How can a binder grip a surface where opposite charges sit side by side? This site on a DUF4365 domain-containing protein from Paracoccaceae combines acidic and basic side chains, an exposed strand backbone and loops containing glycine and proline. The binder is a nanobody (VHH). All structures and binding effects described here come from computation, not experiment.

Target: MTGQDLREAHSRQSVLREIILEHGFIADLLRLCWRRGVHDVEILRSEFDAGGYDLVVSRGDVTRHLQLKAKHVDGRRSSFAVGLRLAARPAGGVLCLVVTDDLEIDHYRWFGNGPDVPLPDITGMKVARHTKGDAEGTKAERPDHRLVPLSHFDKLRTIEEVAETLLGPLPSSGR

Starting nanobody: EVQLVESGGGVVQPGGSLRLSCVASRIIYSLGTVAWYRQTPGNQRDWLATIWRDGSATYADSVKGRFTVSRDNAKNTVYLQMNSLRPEDTALYYCRDRRYDYWGQGTLVTVSS

Computed backbone of the complex, before any changes:
């Protein structure tokens, strides 16, 4: 197996991992809502043309536009690129799924505020750069994106805490 | 090392009020998103309220209308105002800073005649 074959397999597995994690998260959220007697949650998934998944989660008058990110529990990643378009939405947020080797979600990191509140202001943060350099190795700026340090993200331990953050409180079980 | 410190617990009669405070043990640590919880013996901690840095807040249904969370960012302090207290509010009350998952040791609230 050549180095190019390994890189291609890794790239294909990266897309598959993102799909698995997205569906897993949606299933966890919707199963929680089901257990709480909540059946009016809407999920809209964006096409991939904008360079990543966009997920819209709504219930009644609450609508959240989410960027999903992923990192490994043992990974050293310390920041994420966040688009200014997300910051301009009335109730946007970034949800990072922190995962194990088996793609089980260990916990969540959240950059955003509560329902009906936009992202914290990111306009003064460091401008993000593309991950690949040009022919000289120089990485171009992404002027529409900012690097948000992980130290600005909340740690959410459970799907219940995620649901509370995204949608506000859910009813007690069966009510 | 940072820990949170709750204060303001005590014994109060039903219908009474208490105000709890939450501060960081280190003055340099600025509180992020703070959540309040309570716990009775043998049970899991119950979420009560969350307050974000901008002062917006959400509440569990069991305390909405009776409890109010607020913050004074200049004093780096978060408050939980508890009104119309009931015997079932008797618990150990904790605050948590969600950014680094820092917890306090808890402050005891007892509601009894």
């Amino acid at each position: 197996m050549t180095g190019q074959d390994l890189r291609e397999a890794h790239s294909r597995q990266s897309v598959l991992r993102e799909i698995i994690l997205e569906h897993g998260f949606i299933a966890d959220l919707l199963r929680l809502c089901w257990r709480r007697g909540v059946h009016d949650v809407e999920i809209l998934r964006s096409e991939f043309d904008a360079g990543g998944y966009d997920l819209v989660v709504s219930r009644g008058d609450v609508t959240r536009h989410l960027q999903l990110k992923a990192k490994h529990v043992d990974g050293r990643r310390s920041s994420f690129a966040v688009g200014l378009r997300l910051a301009a939405r009335p109730a946007g947020g970034v949800l990072c799924l922190v995962v194990t080797d088996d793609l089980e979600i260990d916990h969540y990191r959240w950059f955003g505020n509560g329902p009906d509140v936009p992202l914290p202001d990111i306009t003064g943060m460091k401008v993000a750069r593309h991950t690949k350099g040009d022919a000289e190795g120089t990485k171009a700026e992404r002027p529409d994106h900012r690097l948000v340090p992980l130290s600005h993200f909340d740690k959410l331990r459970t799907i219940e805490e995620v649901a509370e953050t995204l949608l506000g409180p859910l009813p007690s079980s069966g009510r | 090392e940072v820990q949170l410190v709750e204060s303001g617990g005590g014994v109060v009669q039903p219908g009474g009020s208490l105000r709890l405070s939450c501060v960081a043990s280190r003055i340099i640590y600025s509180l992020g998103t703070v959540a309040w919880y309570r716990q009775t013996p043998g049970n899991q901690r119950d979420w009560l309220a969350t307050i974000w840095r901008d002062g917006s807040a959400t509440y569990a249904d069991s305390v909405k209308g009776r409890f109010t969370v607020s913050r004074d960012n200049a004093k780096n302090t978060v408050y939980l105002q508890m009104n119309s207290l009931r015997p079932e509010d008797t618990a150990l009350y904790y605050c948590r800073d969600r950014r680094y998952d820092y917890w306090g040791q808890g402050t005891l609230v007892t509601v009894s005649s």

Numbering runs sequentially along each chain rather than following an antibody scheme. Of the residues discussed, those up to 101 belong to the binder and those from 109 onward to the target.

Initially, the binder's CDR3 lies along the target strand at Asp154 and Lys155, CDR2 covers the Asn113 to Pro115 loop, and framework residues meet the helical Glu161 and Glu164. Each variant is made from and compared with the template, the best design so far.

## Variant 1: position 98

What does the CDR3 charge reversal p.Arg98Asp do?

Result: The variant is predicted to bind far more weakly, and no reliable pose emerges. Arg98 packs on the target's Asp154, pairs backbones with Lys155, forms a salt bridge with Glu164 and hydrogen-bonds to Thr165. A carboxylate is probably repelled by these acidic surroundings.

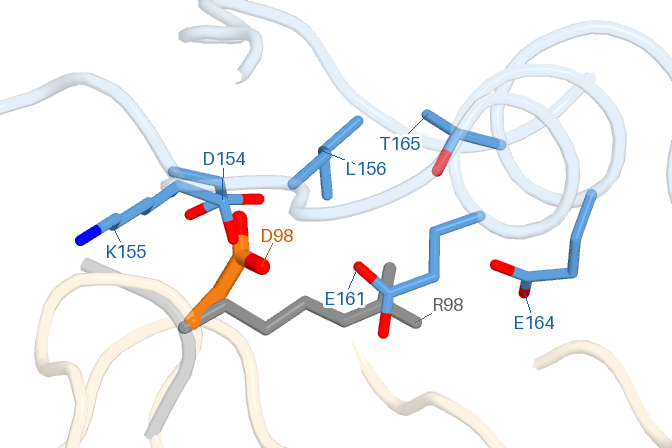
p.Arg98Asp is overlaid on the template pose near Asp154, Glu161 and Glu164, with the old side chain gray, the new one orange and target residues blue. These views use one predicted model apiece and draw its polar contacts as dashes; the text follows the consensus of the predictions, so the two can differ.

## Variant 2: position 33

How does p.Thr33Ser, which removes a methyl group in CDR1, fare?

Result: It ranks worse. Thr33 both hydrogen-bonds to the target's Asp154 and packs against it. Serine keeps only the hydrogen bond, suggesting that the methyl supplies useful contact.

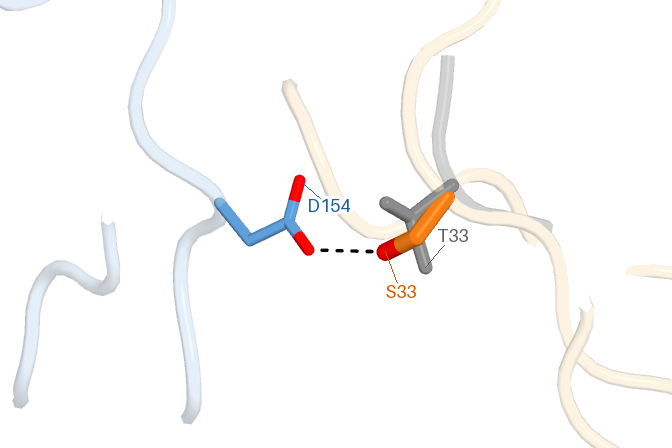
p.Thr33Ser is shown with target Asp154.

## Variant 3: positions 58, 98 and 100

What follows from p.Thr58Leu + p.Arg98Tyr + p.Tyr100Phe, across CDR2 and CDR3?

Result: The ranking is about unchanged, and the template stays. Leu58 trades the target's Pro115 for Gly168 and Pro169. Tyr98 keeps the backbone pairing with Lys155 and packs on Asp154 and Leu156, but lacks arginine's bonds to Glu164 and Thr165. Phe100 loses Ser151. Elsewhere, the binder's Arg99 bonds to the Ser151 backbone, Asp101 packs on Arg157, and Trp47 no longer packs on Glu164. Gains may offset losses, although the individual effects cannot be separated.

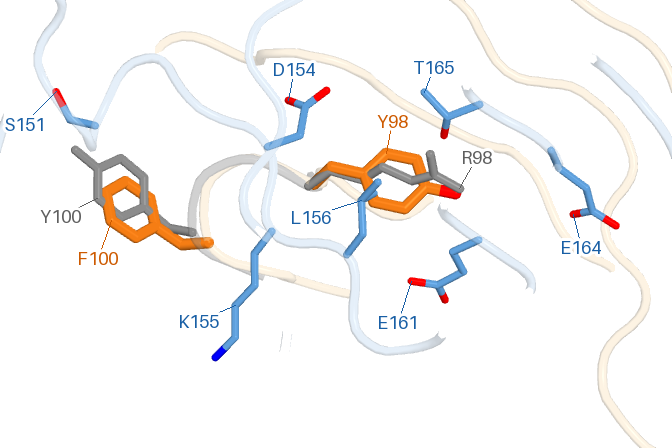
p.Arg98Tyr and p.Tyr100Phe appear with target Ser151, Asp154, Leu156 and Glu164.

## Variant 4: position 33

What happens with the hydrophobic CDR1 substitution p.Thr33Ile?

Result: This is a poorer predicted binder. Isoleucine packs on the target's Asp154 but cannot hydrogen-bond to it. New contacts from the binder's Arg53 to Asp154, Asp54 to Asn113 and Arg99 to Ser151 apparently fail to compensate. Together with the serine result, this suggests that both threonine's hydroxyl and its methyl matter.

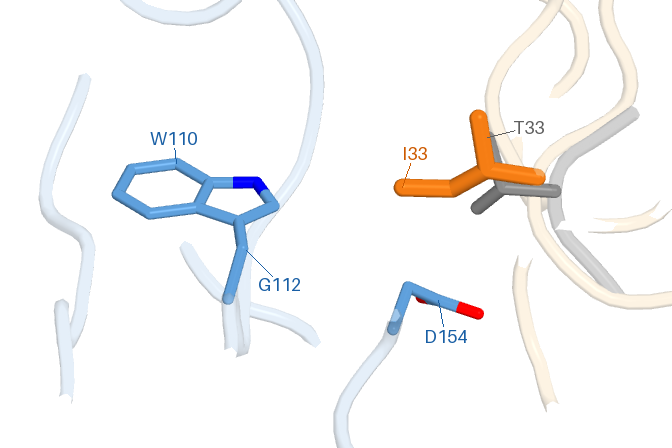
p.Thr33Ile is shown with target Trp110, Gly112 and Asp154.

## Variant 5: position 52

How does a smaller aromatic ring in CDR2, p.Trp52Phe, compare?

Result: It ranks far worse. Like tryptophan, phenylalanine packs on the target's Asn113 and Gly114, and it adds Thr165, while the binder's Thr58 loses Pro115. These changes hardly explain so large a drop. The broader indole may seat CDR2 better against the loop.

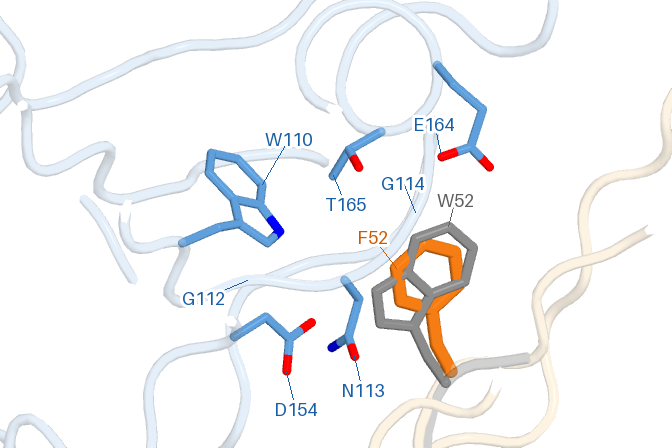
p.Trp52Phe appears with target Asn113, Gly114 and Thr165.

## Variant 6: position 50

What is the effect of adding positive charge to CDR2 with p.Thr50Arg?

Result: The variant is predicted to bind more weakly. Thr50 hydrogen-bonds to the target's Glu164, whereas arginine finds no lasting partner. The binder's Trp47 and Thr58 also lose their packing on Glu164 and Pro115, despite new CDR3 bonds to Ser151, Lys155 and Glu161. Arginine is probably too long here: complementary charge helps only if the geometry fits.

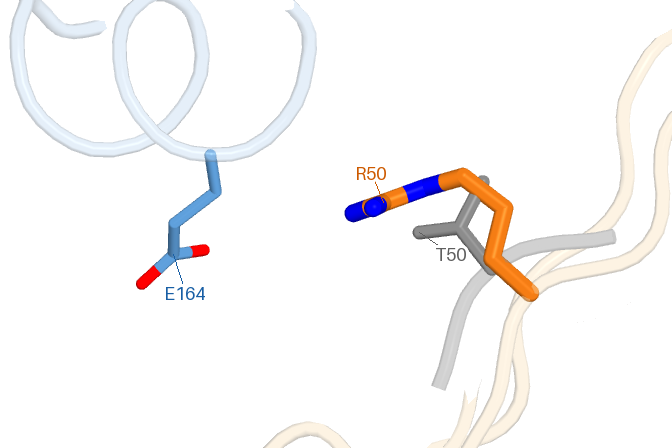
p.Thr50Arg is shown with target Glu164.

## Variant 7: positions 52, 98 and 99

How do p.Trp52Phe + p.Arg98Gln + p.Arg99Gln, in CDR2 and CDR3, perform together?

Result: They give a much poorer predicted binder with no dependable pose. In the template, these positions meet the target's Asn113 and Gly114, the region around Asp154 and Glu164, and Arg109, respectively. Since p.Trp52Phe alone causes a large drop, neither glutamine can be judged from this variant.

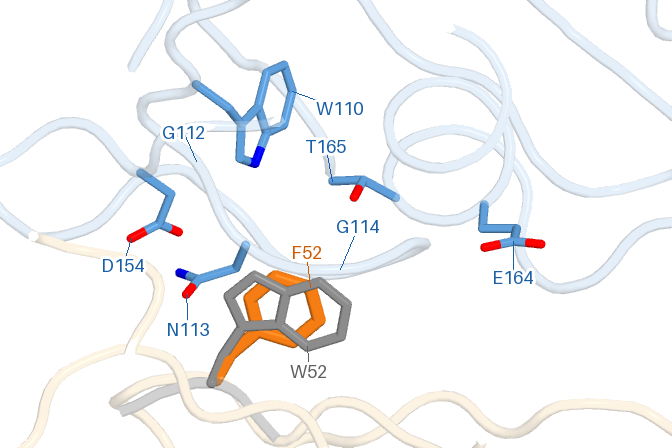
The p.Trp52Phe substitution of this variant appears with target Asn113, Gly114 and Thr165.

## Variant 8: position 52

What does exchanging a CDR2 ring for a charged chain, p.Trp52Arg, do?

Result: The design ranks far worse, and its placement is uncertain. Arginine is large but flexible, and probably cannot reproduce the broad, rigid face that tryptophan lays on the target's Asn113 and Gly114.

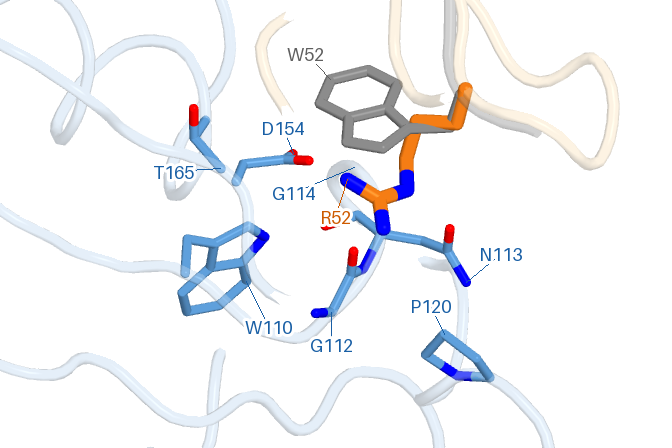
p.Trp52Arg is overlaid on the template pose near target Asn113, Gly114 and Asp154.

## Variant 9: position 56

How does the acidic CDR2 substitution p.Ser56Asp fare?

Result: It is predicted to bind far more weakly, with no well-defined pose. Ser56 only grazes the target's Val117, so lost contacts do not explain this. A charge beside nonpolar Pro115 and Val117 may be costly, or the CDR2 turn may be disturbed.

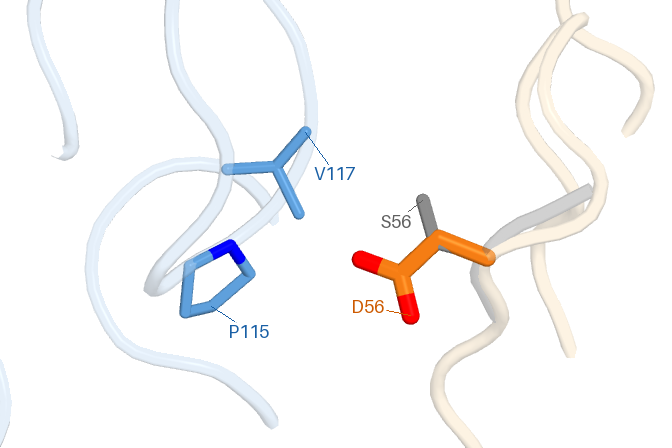
p.Ser56Asp is overlaid on the template pose near target Pro115 and Val117.

## Variant 10: positions 33, 56 and 98

What comes of p.Thr33Arg + p.Ser56Arg + p.Arg98Ser, one in each CDR?

Result: The combination ranks far worse and yields no trustworthy pose. It replaces Thr33 and Arg98, which both contact the target's Asp154, and adds bulk near Val117. Crowding and lost bonds are plausible causes, but no single substitution can be blamed.

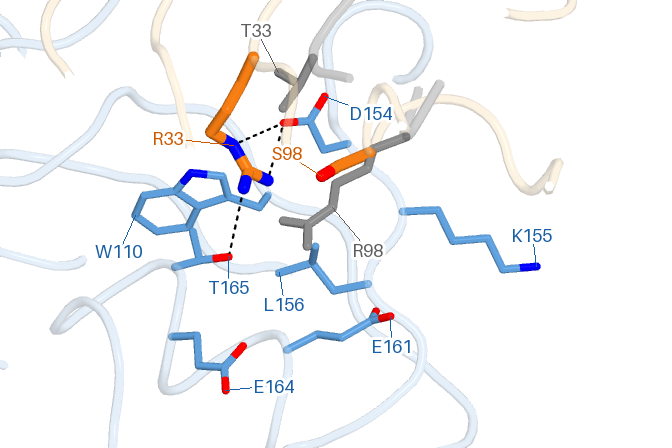
p.Arg98Ser and p.Thr33Arg appear with target Asp154, Lys155 and Glu164.

## Variant 11: position 59

What does p.Tyr59Asn, at the end of CDR2, do?

Result: This better predicted binder becomes the template. Both side chains merely brush the target's Pro169. However, the binder's Asp61 now packs on Pro169 and Arg99 on Ser151, so the benefit may be indirect, through a small shift in seating.

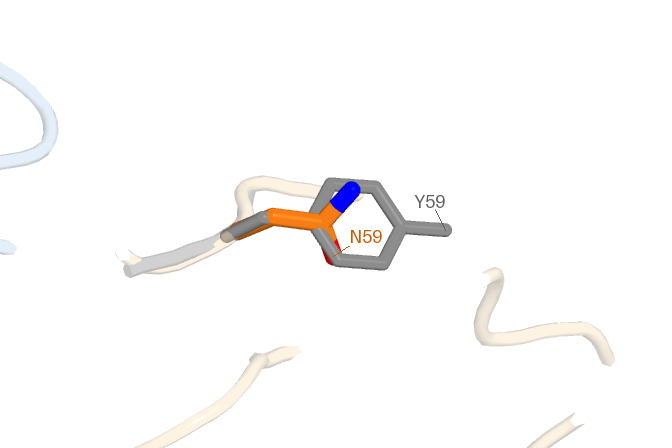
p.Tyr59Asn is shown with no target residue close enough to draw.

## Variant 12: positions 33, 54 and 56

How does p.Thr33Phe + p.Asp54Ser + p.Ser56Tyr, in CDR1 and CDR2, compare?

Result: It is a far poorer predicted binder, without a credible pose. Phenylalanine cannot supply Thr33's hydrogen bond to the target's Asp154. Asp54 and Ser56 only skim the Asn113 to Val117 loop. The added rings may crowd the interface, though their effects are not isolated.

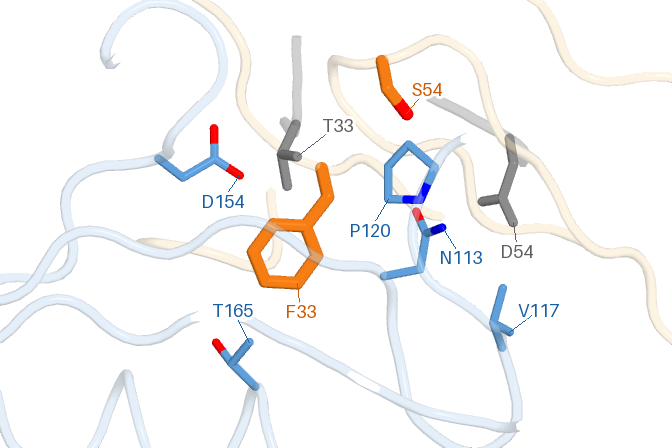
p.Thr33Phe and p.Asp54Ser appear with target Asn113, Val117 and Asp154.

## Variant 13: position 33

What does p.Thr33Ser do in the template carrying Asn59?

Result: It ranks worse here too. Serine again retains the hydrogen bond to the target's Asp154 and gives up the packing, supporting a role for threonine's methyl.

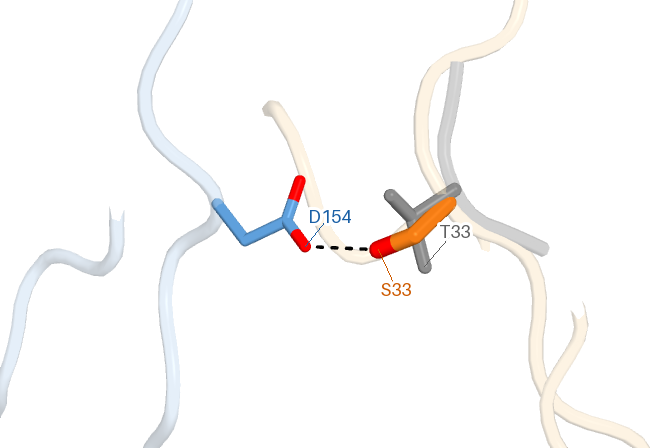
p.Thr33Ser is shown beside target Asp154.

## Variant 14: position 99

What happens when p.Arg99Gln removes a CDR3 charge?

Result: The variant is predicted to bind more tightly and is carried forward. In the template, Arg99 packs on the target's Ser151 and His152. Glutamine keeps the His152 contact and hydrogen-bonds to the Ser151 backbone. A shorter, neutral amide seems to suit this helical spot, where arginine has no salt bridge. This substitution also occurs in variant 7, showing how a combination can conceal a useful change.

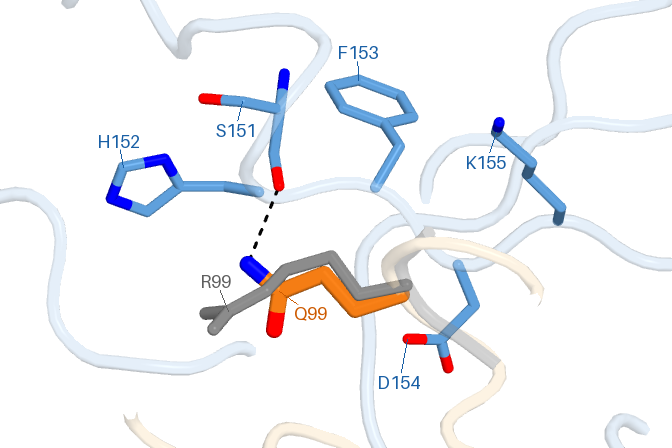
p.Arg99Gln appears with target Ser151, His152 and Phe153.

## Variant 15: positions 29, 59 and 100

What is the effect of p.Tyr29Pro + p.Asn59Tyr + p.Tyr100Asn, spanning all three CDRs?

Result: The design ranks better and becomes the template, with tyrosine restored at 59. Position 29 has no persistent target contact before or after, 59 still brushes the target's Pro169, and 100 loses a faint contact with Ser151. The contacts do not explain the gain. Proline might stiffen CDR1, but no substitution can be credited individually.

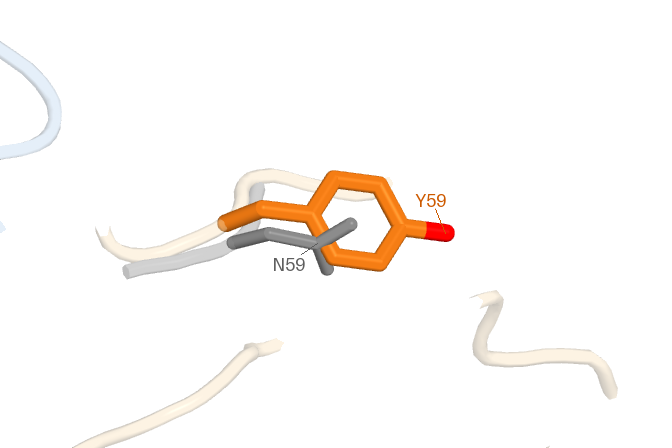
p.Asn59Tyr is shown with no target residue near enough to draw.

## Variant 16: position 59

How does removing a CDR2 side chain with p.Tyr59Gly fare?

Result: Predicted binding is about the same, so Tyr59 stays. Glycine remains in marginal contact with the target's Pro169, and the binder's Trp52 adds packing on Thr165. The tyrosine ring apparently contributes little in this template.

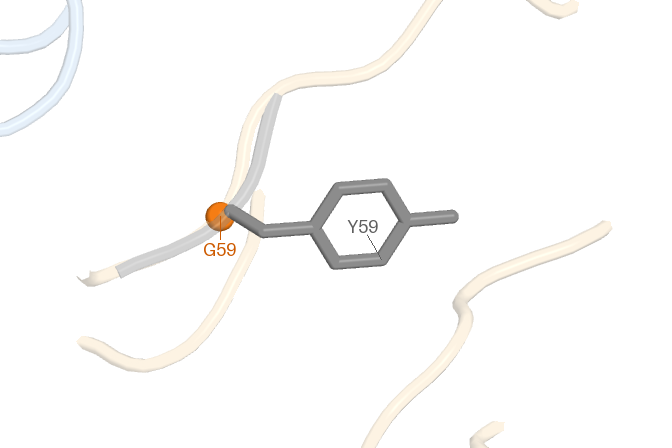
p.Tyr59Gly is shown without target residues, as none is close enough.

## Variant 17: position 54

What does placing a ring in the CDR2 turn with p.Asp54Tyr do?

Result: It ranks far worse. Asp54 lightly touches the target's Asn113 and Val117, whereas tyrosine packs on Pro120, and the binder's Trp52 gains Thr165. Meanwhile, Asp61 loses Pro169, Gln99 loses His152, and Arg98 loses a salt bridge that the template makes with Glu161. The ring may gain local contact by shifting the binder away from better ones.

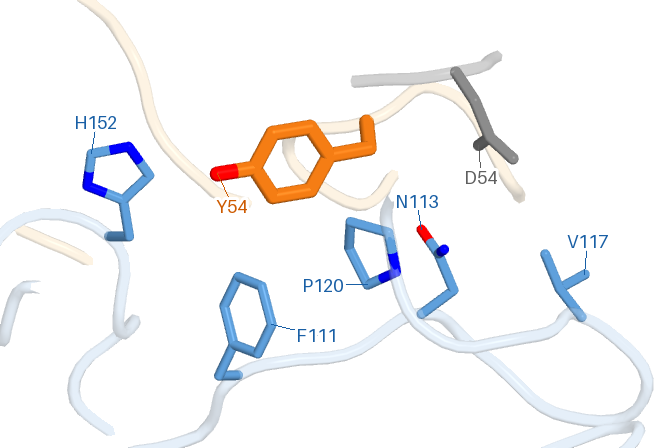
p.Asp54Tyr appears with target Asn113, Val117 and Pro120.

## Variant 18: position 59

How does the basic CDR2 substitution p.Tyr59Lys compare?

Result: It ranks roughly level, leaving the template unchanged. Lysine, like tyrosine, just grazes the target's Pro169, consistent with a tolerant position at the rim.

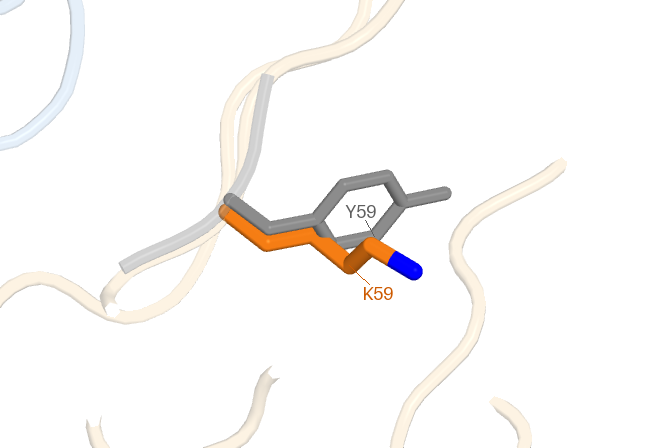
p.Tyr59Lys is shown with no target residue within drawing distance.

## The design and the site

The best design is variant 15, which differs from the start by p.Tyr29Pro + p.Arg99Gln + p.Tyr100Asn. It ranks far better than the start, and its interface is modelled with confidence.

Final nanobody: EVQLVESGGGVVQPGGSLRLSCVASRIIPSLGTVAWYRQTPGNQRDWLATIWRDGSATYADSVKGRFTVSRDNAKNTVYLQMNSLRPEDTALYYCRDRQNDYWGQGTLVTVSS

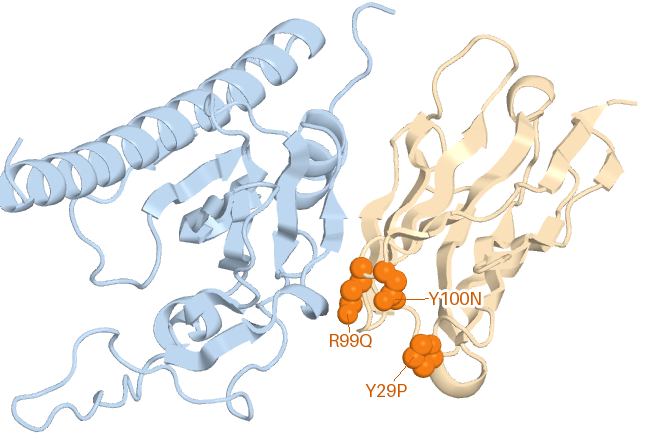
The final complex has the target in pale blue, the binder in pale orange and the side chains that differ from the start as orange spheres.

The predictions favor a binder whose CDR3 pairs with the target's Lys155 backbone and matches the surrounding charges. Arg96 forms a salt bridge with Glu161, Arg98 with Glu161 and Glu164, and Asp101 with Lys155 and Arg157. Framework Tyr37 and Trp47 hydrogen-bond to the glutamates, and Asp61 packs on Pro169. Of these binder positions, only 98 is varied, and tyrosine is tolerated there in one combination.

They also favor threonine at 33 for hydrogen bonding and packing with Asp154, a short hydroxyl side chain at 50 for Glu164, tryptophan at 52 over Asn113 and Gly114, and neutral glutamine at 99 beside Ser151 and His152. Position 59 accepts varied side chains. The changes to avoid, on these predictions, are an acid at 56 or 98, arginine at 50, a bulky ring at 54, and the replacement of Thr33 or Trp52, even by a close relative.